# A nanobody against a PAS domain-containing protein from Emcibacter

The surface this nanobody covers is a set of strands bordered by short helices and loops, with both charged and hydrophobic side chains. It belongs to a PAS domain-containing protein from Emcibacter, and the sequence shown may be just one domain.

Target: MFKSPVNLSDIESNVLKELFLYWCKIRGARSIPRRKDFRPIDVPHLLPYIAMVNVEQDTKKYQIRLVGTETAEVTGKSIIGQYLDDIPGMSKSVDRFDWVVKEKLPYLYHGRLSWSEKDFLEYDALGLPFSNDNFAVNIIMAGLVYSFPSETVCEETEASCLWERFGR

Starting binder: QVQLQESGGGLVQPGGSLRLSCAASGSIADFDDVGWYRQPPGKQREWVATIFDGVIINYADSVKGRFAISRDNAKNTVYLQMNDLKPEDTAVYYCNADKDFKQSWGQGTQVTVSS

All complexes here are predicted, and all effects on binding are computed from them rather than measured. Numbering runs sequentially along each chain, without an antibody scheme. Each candidate changes the running best, initially the starting binder, and is compared with it.

## CDR1 and CDR3 at the strand face

Is the p.Asp33Ala variant predicted to bind less well than the running best? Yes, far less well. In CDR1, binder Asp33 forms a salt bridge with Arg65 on a target strand. Alanine has no charge to offer, and no reliable complex emerges, suggesting that this pair anchors the binder.

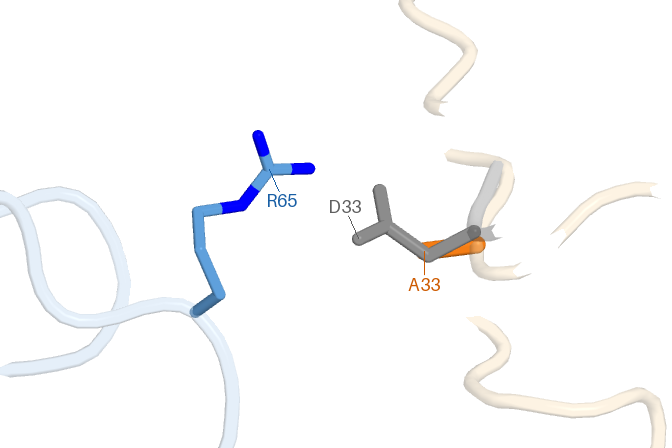
The p.Asp33Ala change beside target Arg65, with the old side chain gray, the new one orange and target residues blue. Here and below, any dashes link polar atoms that lie close in one sampled model; the discussion ignores those that don't recur across predictions.

Could you tell me whether p.Phe101Gly/p.Gln103Thr improves predicted affinity? Yes, it does, and both changes carry forward. In CDR3, Phe101 packs against target Arg35, Asn132, Asn138 and Ile139, while Gln103 hydrogen-bonds to target Gln63 and Arg65. Their replacements only graze the surface. However, binder Asp32 gains a salt bridge to target Arg35, perhaps because the bulky ring has gone. Neither change can be credited alone.

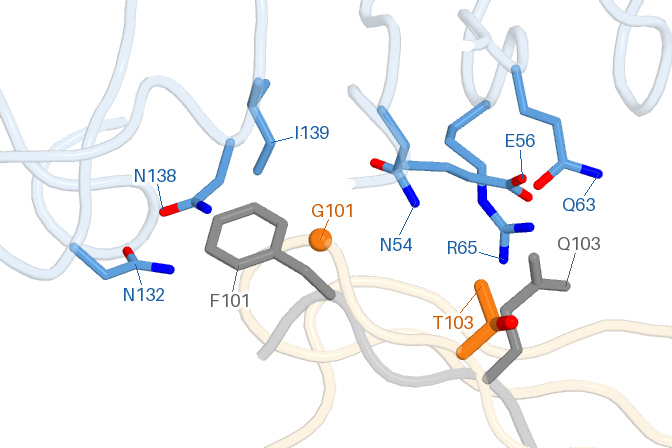
The p.Phe101Gly/p.Gln103Thr changes near target Gln63, Arg65, Asn138 and Ile139.

What is the verdict on p.Asp98Gly/p.Gly101Glu? Detrimental in the prediction. Glycine at CDR3 position 98 gives up a hydrogen bond to target Asn54, while Glu101 reaches target Gln57. The bridge from binder Asp32 to target Arg35 also disappears. Either change could be responsible.

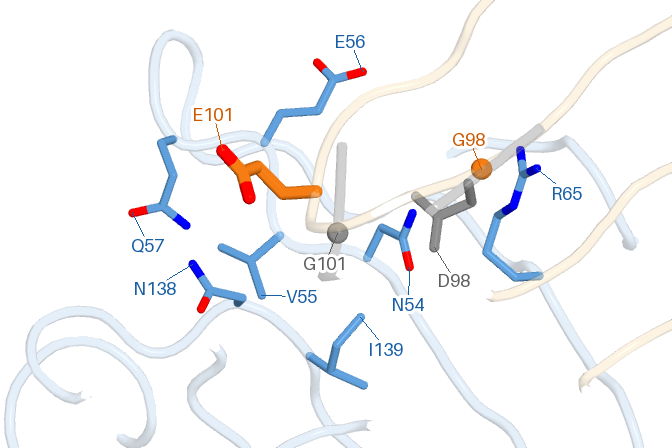
The p.Asp98Gly/p.Gly101Glu changes near target Asn54, Gln57 and Arg65.

What is the net effect of p.Phe31Leu? A gain in predicted binding, making this the running best. Neither side chain at this CDR1 position touches the target consistently, so the contacts do not explain the improvement.

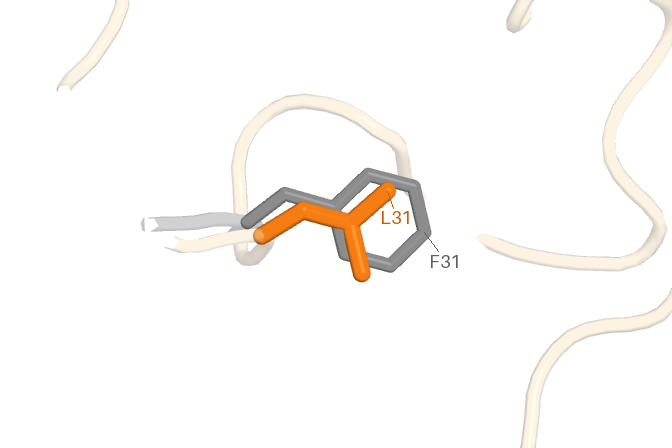
The p.Phe31Leu change, with no target residue near enough to draw.

Would p.Asp98Trp/p.Gly101Thr help or hurt the modelled interaction? Hurt, badly. Binder Trp98 lies across target Asn54, Glu56, Gln63 and Arg65, and Thr101 meets target Asn138. The hydrogen bond to Asn54 is lost, as is binder Asp32's bridge to target Arg35. Added bulk may be a poor exchange for polar bonds on this face.

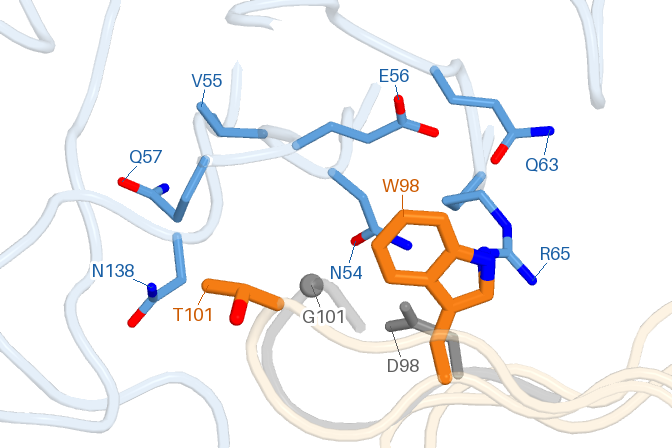
The p.Asp98Trp/p.Gly101Thr changes near target Asn54, Glu56, Gln63, Arg65 and Asn138.

Is p.Thr50Ala/p.Gly101Leu expected to bind less well than the running best? Yes, much less well. Thr50 in CDR2 only brushes target Ile80, and Gly101 sits lightly by target Asn54, Val55, Asn138 and Ile139. The candidate has no dependable placement. Leucine may crowd the CDR3 loop, but its effect cannot be separated from alanine's.

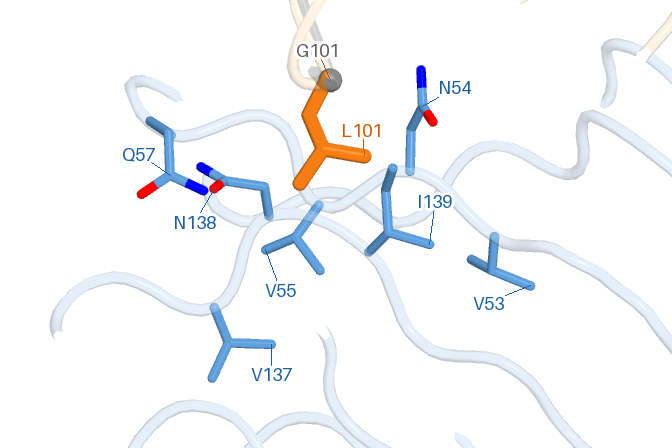
The p.Gly101Leu change laid onto the earlier pose, near target Asn54, Val55, Asn138 and Ile139.

## CDR2 and the borders of the site

Can you say whether p.Tyr59Leu/p.Thr103Gln improves computed affinity? Yes, affinity improves, and this becomes the running best. Tyr59 in CDR2 has no lasting contact, whereas Leu59 hydrogen-bonds through its backbone to target Lys77. The restored Gln103, longer than threonine, bonds to target Gln63, Arg65 and Tyr83. The binder shifts, bringing its Asp32 to target Asn132 and Ile139 and its Asp33 to target Met52. The gain belongs to the pair.

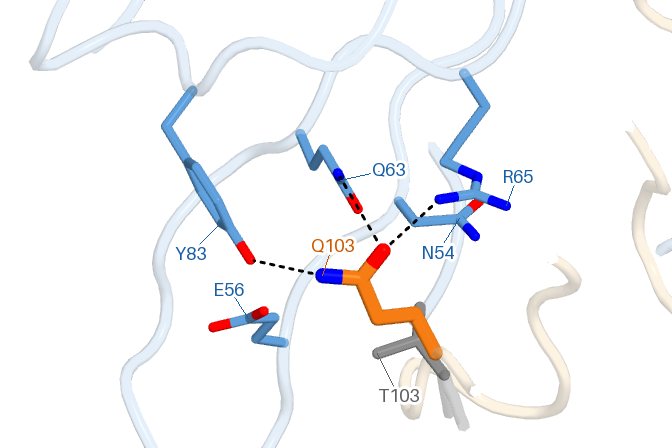
The p.Thr103Gln change near target Gln63, Arg65 and Tyr83.

And the verdict on p.Thr50Trp/p.Ile57Met? Strongly detrimental, as modelled. In CDR2, Thr50 rests on target Leu66, and Ile57 on target Leu47 and Leu66. Trp50 instead meets target Gln63, Arg65 and Gly81, while Met57 makes no consistent contact. The binder moves and CDR1 loses its newly gained contacts, plausibly because the large ring cannot fit the previous arrangement.

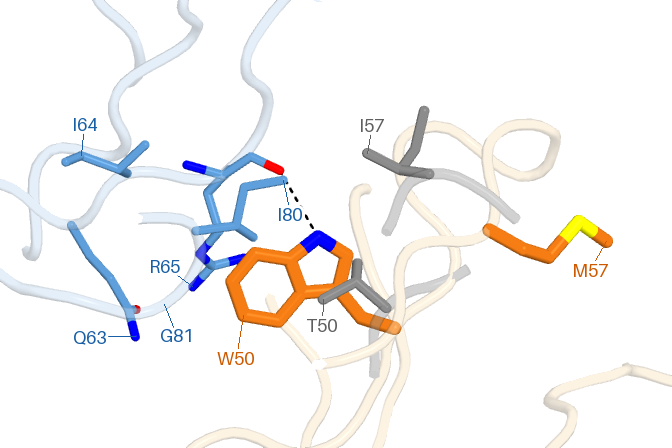
The p.Thr50Trp/p.Ile57Met changes, with the old binder laid onto the new pose, near target Gln63, Arg65 and Gly81.

What does p.Leu59Pro do to binding overall? It brings a predicted loss. The binder's backbone hydrogen bond to target Lys77 fades to a faint touch, and CDR1 loses contacts with target Met52, Asn132 and Ile139. Proline restricts the backbone and lacks an amide hydrogen, so it may distort this stretch.

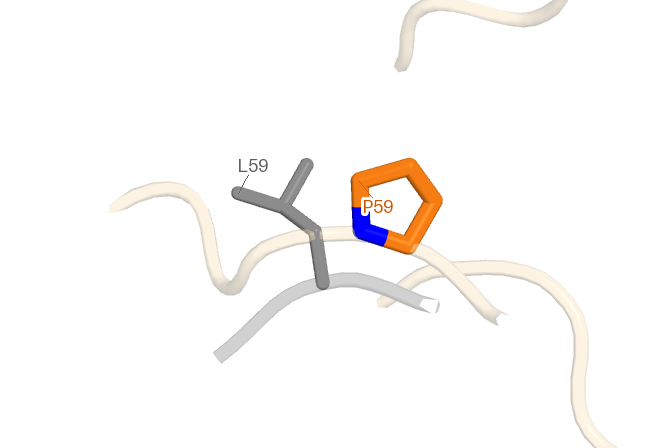
The p.Leu59Pro change, with no target residue drawn.

Would p.Val55Gln be expected to help or hurt? Hurt. Val55 in CDR2 nestles against target Pro40, Ile41 and Leu47, a hydrophobic patch on the helices. Glutamine just skims Ile41, and the binder shifts. A long polar side chain seems ill-suited to this greasy spot.

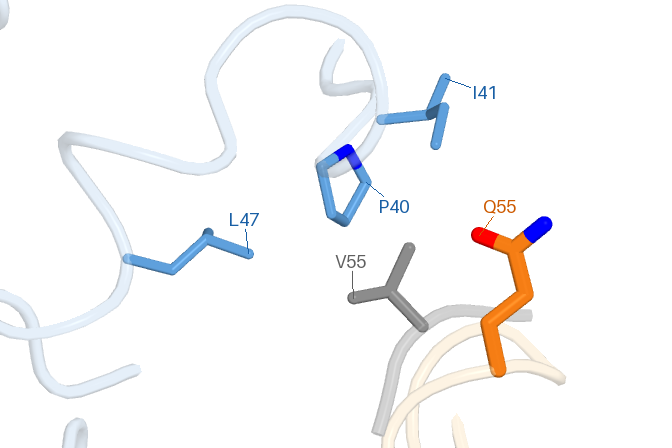
The p.Val55Gln change near target Pro40, Ile41 and Leu47.

## Around target Arg65 and Leu66

Does the p.Asp33Asn variant bind less well in the model? Yes, far less well. Binder Asp33 packs on target Met52 and bridges to Arg65. Asparagine, similar in shape but neutral, scarcely reaches Arg65. The binder shifts, and its Asp98 takes up a bridge to that arginine without rescuing the result. Together with the alanine variant, this points to a need for negative charge at position 33 itself.

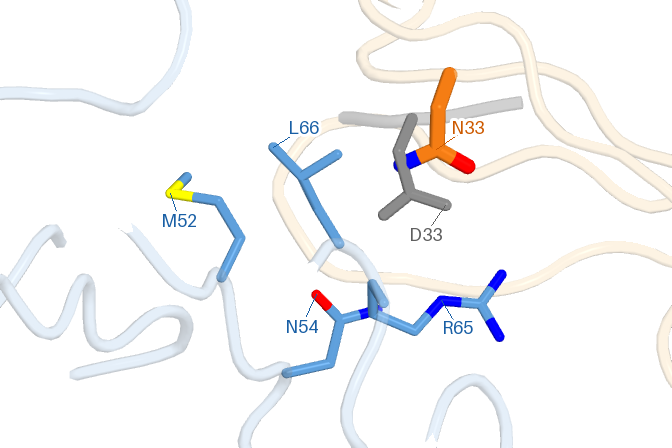
The p.Asp33Asn change near target Met52 and Arg65.

Could you tell me whether p.Thr50Arg raises predicted affinity? No, it drops sharply. Binder Thr50 sits against target Leu66, and with arginine there is no credible complex. A long, positive side chain probably fits poorly beside that leucine and the target's own Arg65.

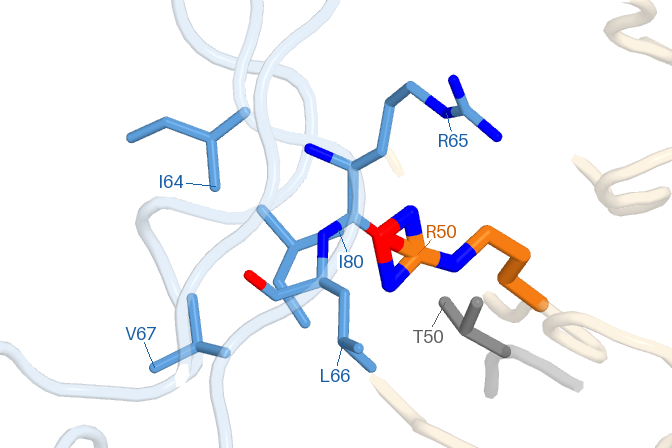
The p.Thr50Arg change near target Arg65, Leu66 and Ile80.

What is the verdict on p.Asp98Gly alone? Beneficial in the prediction, and it joins the running best. Binder Asp98's hydrogen bond to target Asn54 goes, but the backbone of binder Lys102 now bonds to that residue. Glycine may let CDR3 settle differently. This casts suspicion on Glu101 in the earlier pair, although the rest of the binder has changed since then.

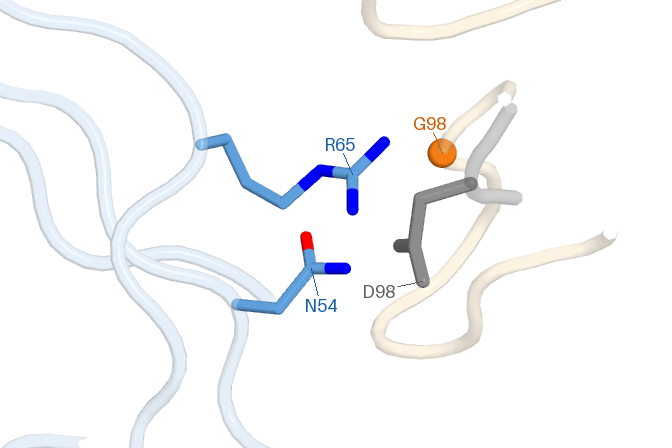
The p.Asp98Gly change near target Asn54 and Arg65.

## Target Lys77, Arg35 and their neighbours

What is the net effect of p.Asn58Asp? A loss in computed binding. Asn58 in CDR2 hydrogen-bonds to target Lys77 and to the backbone of target Val67. Aspartate gains a salt bridge with Lys77 but loses the backbone bond, and several CDR1 contacts go too. Asparagine can donate as well as accept hydrogen bonds, which may matter more here than charge.

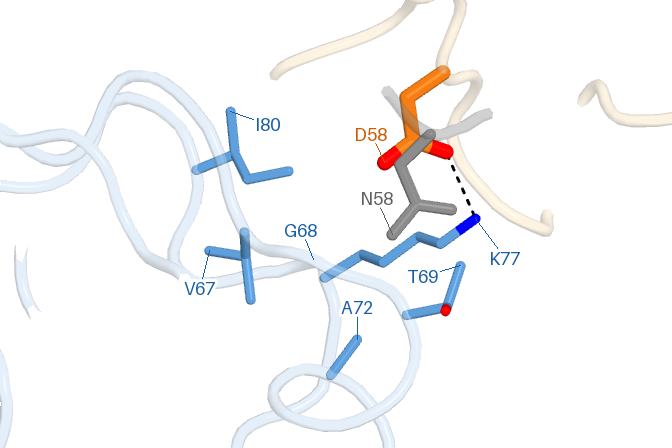
The p.Asn58Asp change near target Val67 and Lys77.

Would p.Asp32Thr/p.Asp33Asn help or hurt predicted binding? Hurt, severely. Binder Asp32 lies against target Arg35 and Ile139, and Asp33 bridges to target Arg65. With both CDR1 charges removed, the model finds no trustworthy placement. Since p.Asp33Asn is very damaging alone, this says little about position 32.

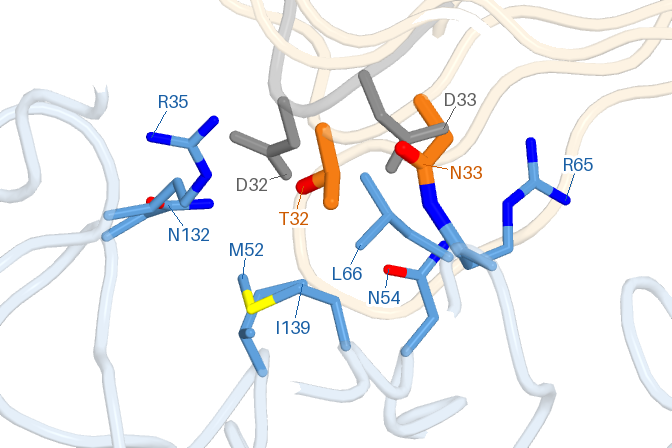
The p.Asp32Thr/p.Asp33Asn changes near target Arg35, Met52, Arg65 and Ile139.

Is p.Leu31Ile/p.Asp53Glu predicted to bind less well than the running best? No, about as well, and the running best stays unchanged. Binder position 31 goes from grazing target Arg35 to no regular contact. In CDR2, Glu53 keeps the aspartate's salt bridge to Arg35 and its packing on target Pro40, so either acid appears to serve.

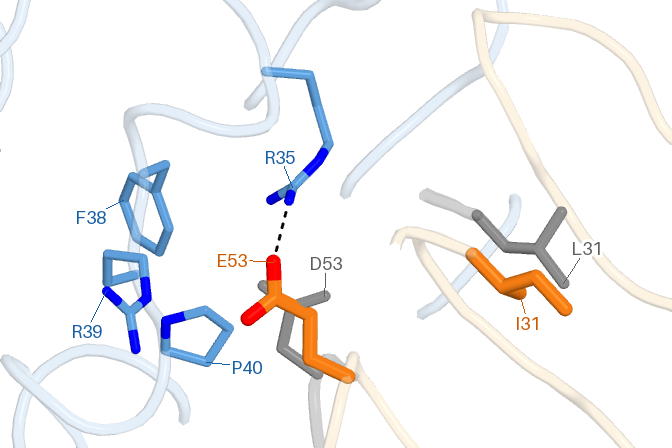
The p.Leu31Ile/p.Asp53Glu changes near target Arg35 and Pro40.

Can you say whether p.Asp53His/p.Gly101Ala improves modelled affinity? No, it falls steeply. Binder His53 packs against target Arg35, Phe38 and Pro40 but forms no salt bridge. Ala101 presses on target Asn54 and Asn138, which glycine only brushes. The missing charge, the added methyl group or both could be to blame.

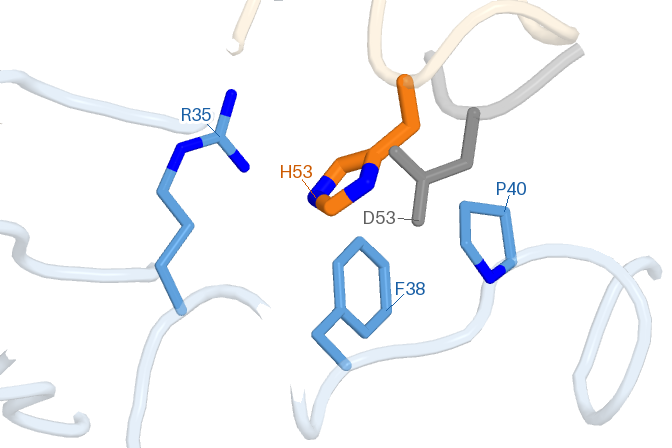
The p.Asp53His change near target Arg35, Phe38 and Pro40.

What is the verdict on p.Ile57Tyr/p.Asn96Tyr? Highly detrimental in the prediction. Binder Ile57 packs on target Leu47 and Leu66, and Asn96 in CDR3 hydrogen-bonds to target Arg65. No convincing complex forms with the tyrosines. Either ring may be too large for its place.

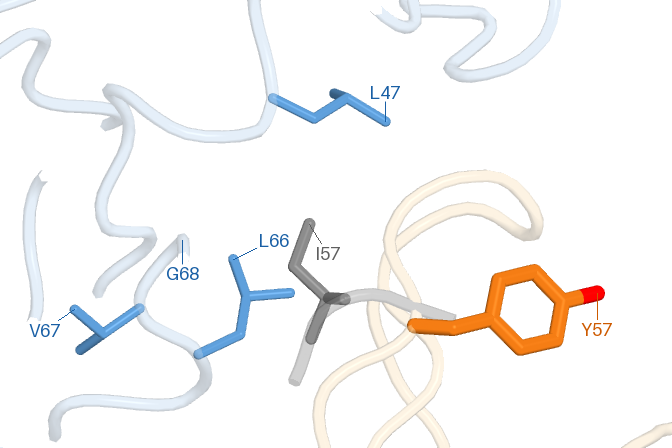
The p.Ile57Tyr change laid onto the earlier pose, near target Leu47 and Leu66.

## What this target wants from a binder

The best design carries p.Phe31Leu/p.Tyr59Leu/p.Asp98Gly/p.Phe101Gly, with the original Gln103 restored. It is predicted to bind far better than the starting nanobody, with a confidently modelled interface.

Final binder: QVQLQESGGGLVQPGGSLRLSCAASGSIADLDDVGWYRQPPGKQREWVATIFDGVIINLADSVKGRFAISRDNAKNTVYLQMNDLKPEDTAVYYCNAGKDGKQSWGQGTQVTVSS

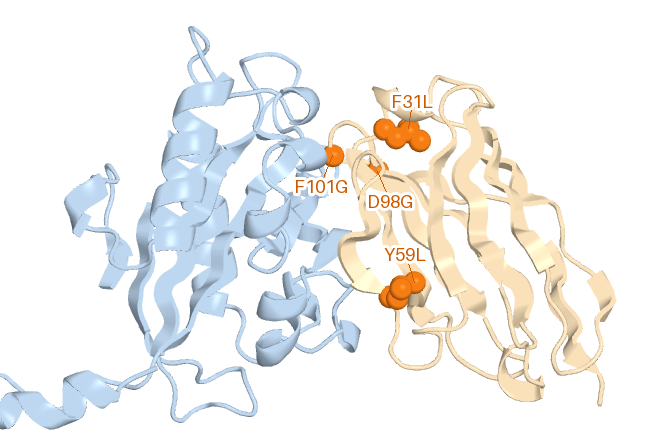
The whole final complex, with the target pale blue, the binder pale orange and side chains that differ from the start as orange spheres.

The predictions favor acids facing the target's two arginines. The clearest case is binder Asp33 at target Arg65, which also takes hydrogen bonds from binder Asn96 and Gln103. At target Arg35, either aspartate or glutamate appears to suit binder position 53.

They also favor hydrophobic CDR2 side chains on the patch around target Pro40, Ile41, Leu47, Met52 and Leu66. Binder Val55 and Ile57 lie here with Phe52, which packs widely but is never varied, and the compact Thr50 sits alongside. Near target Lys77, the models prefer neutral Asn58 and a backbone at position 59 that can hydrogen-bond.

In CDR3, the predictions favor glycine at 98 and probably at 101, although position 101 is never changed alone. Leucine is preferred to phenylalanine at 31, for no evident reason. The models argue against neutralizing binder position 33, putting glutamine at 55, aspartate at 58 or proline at 59, and crowding position 50. On this surface, a new contact or salt bridge often fails to make up for those it displaces.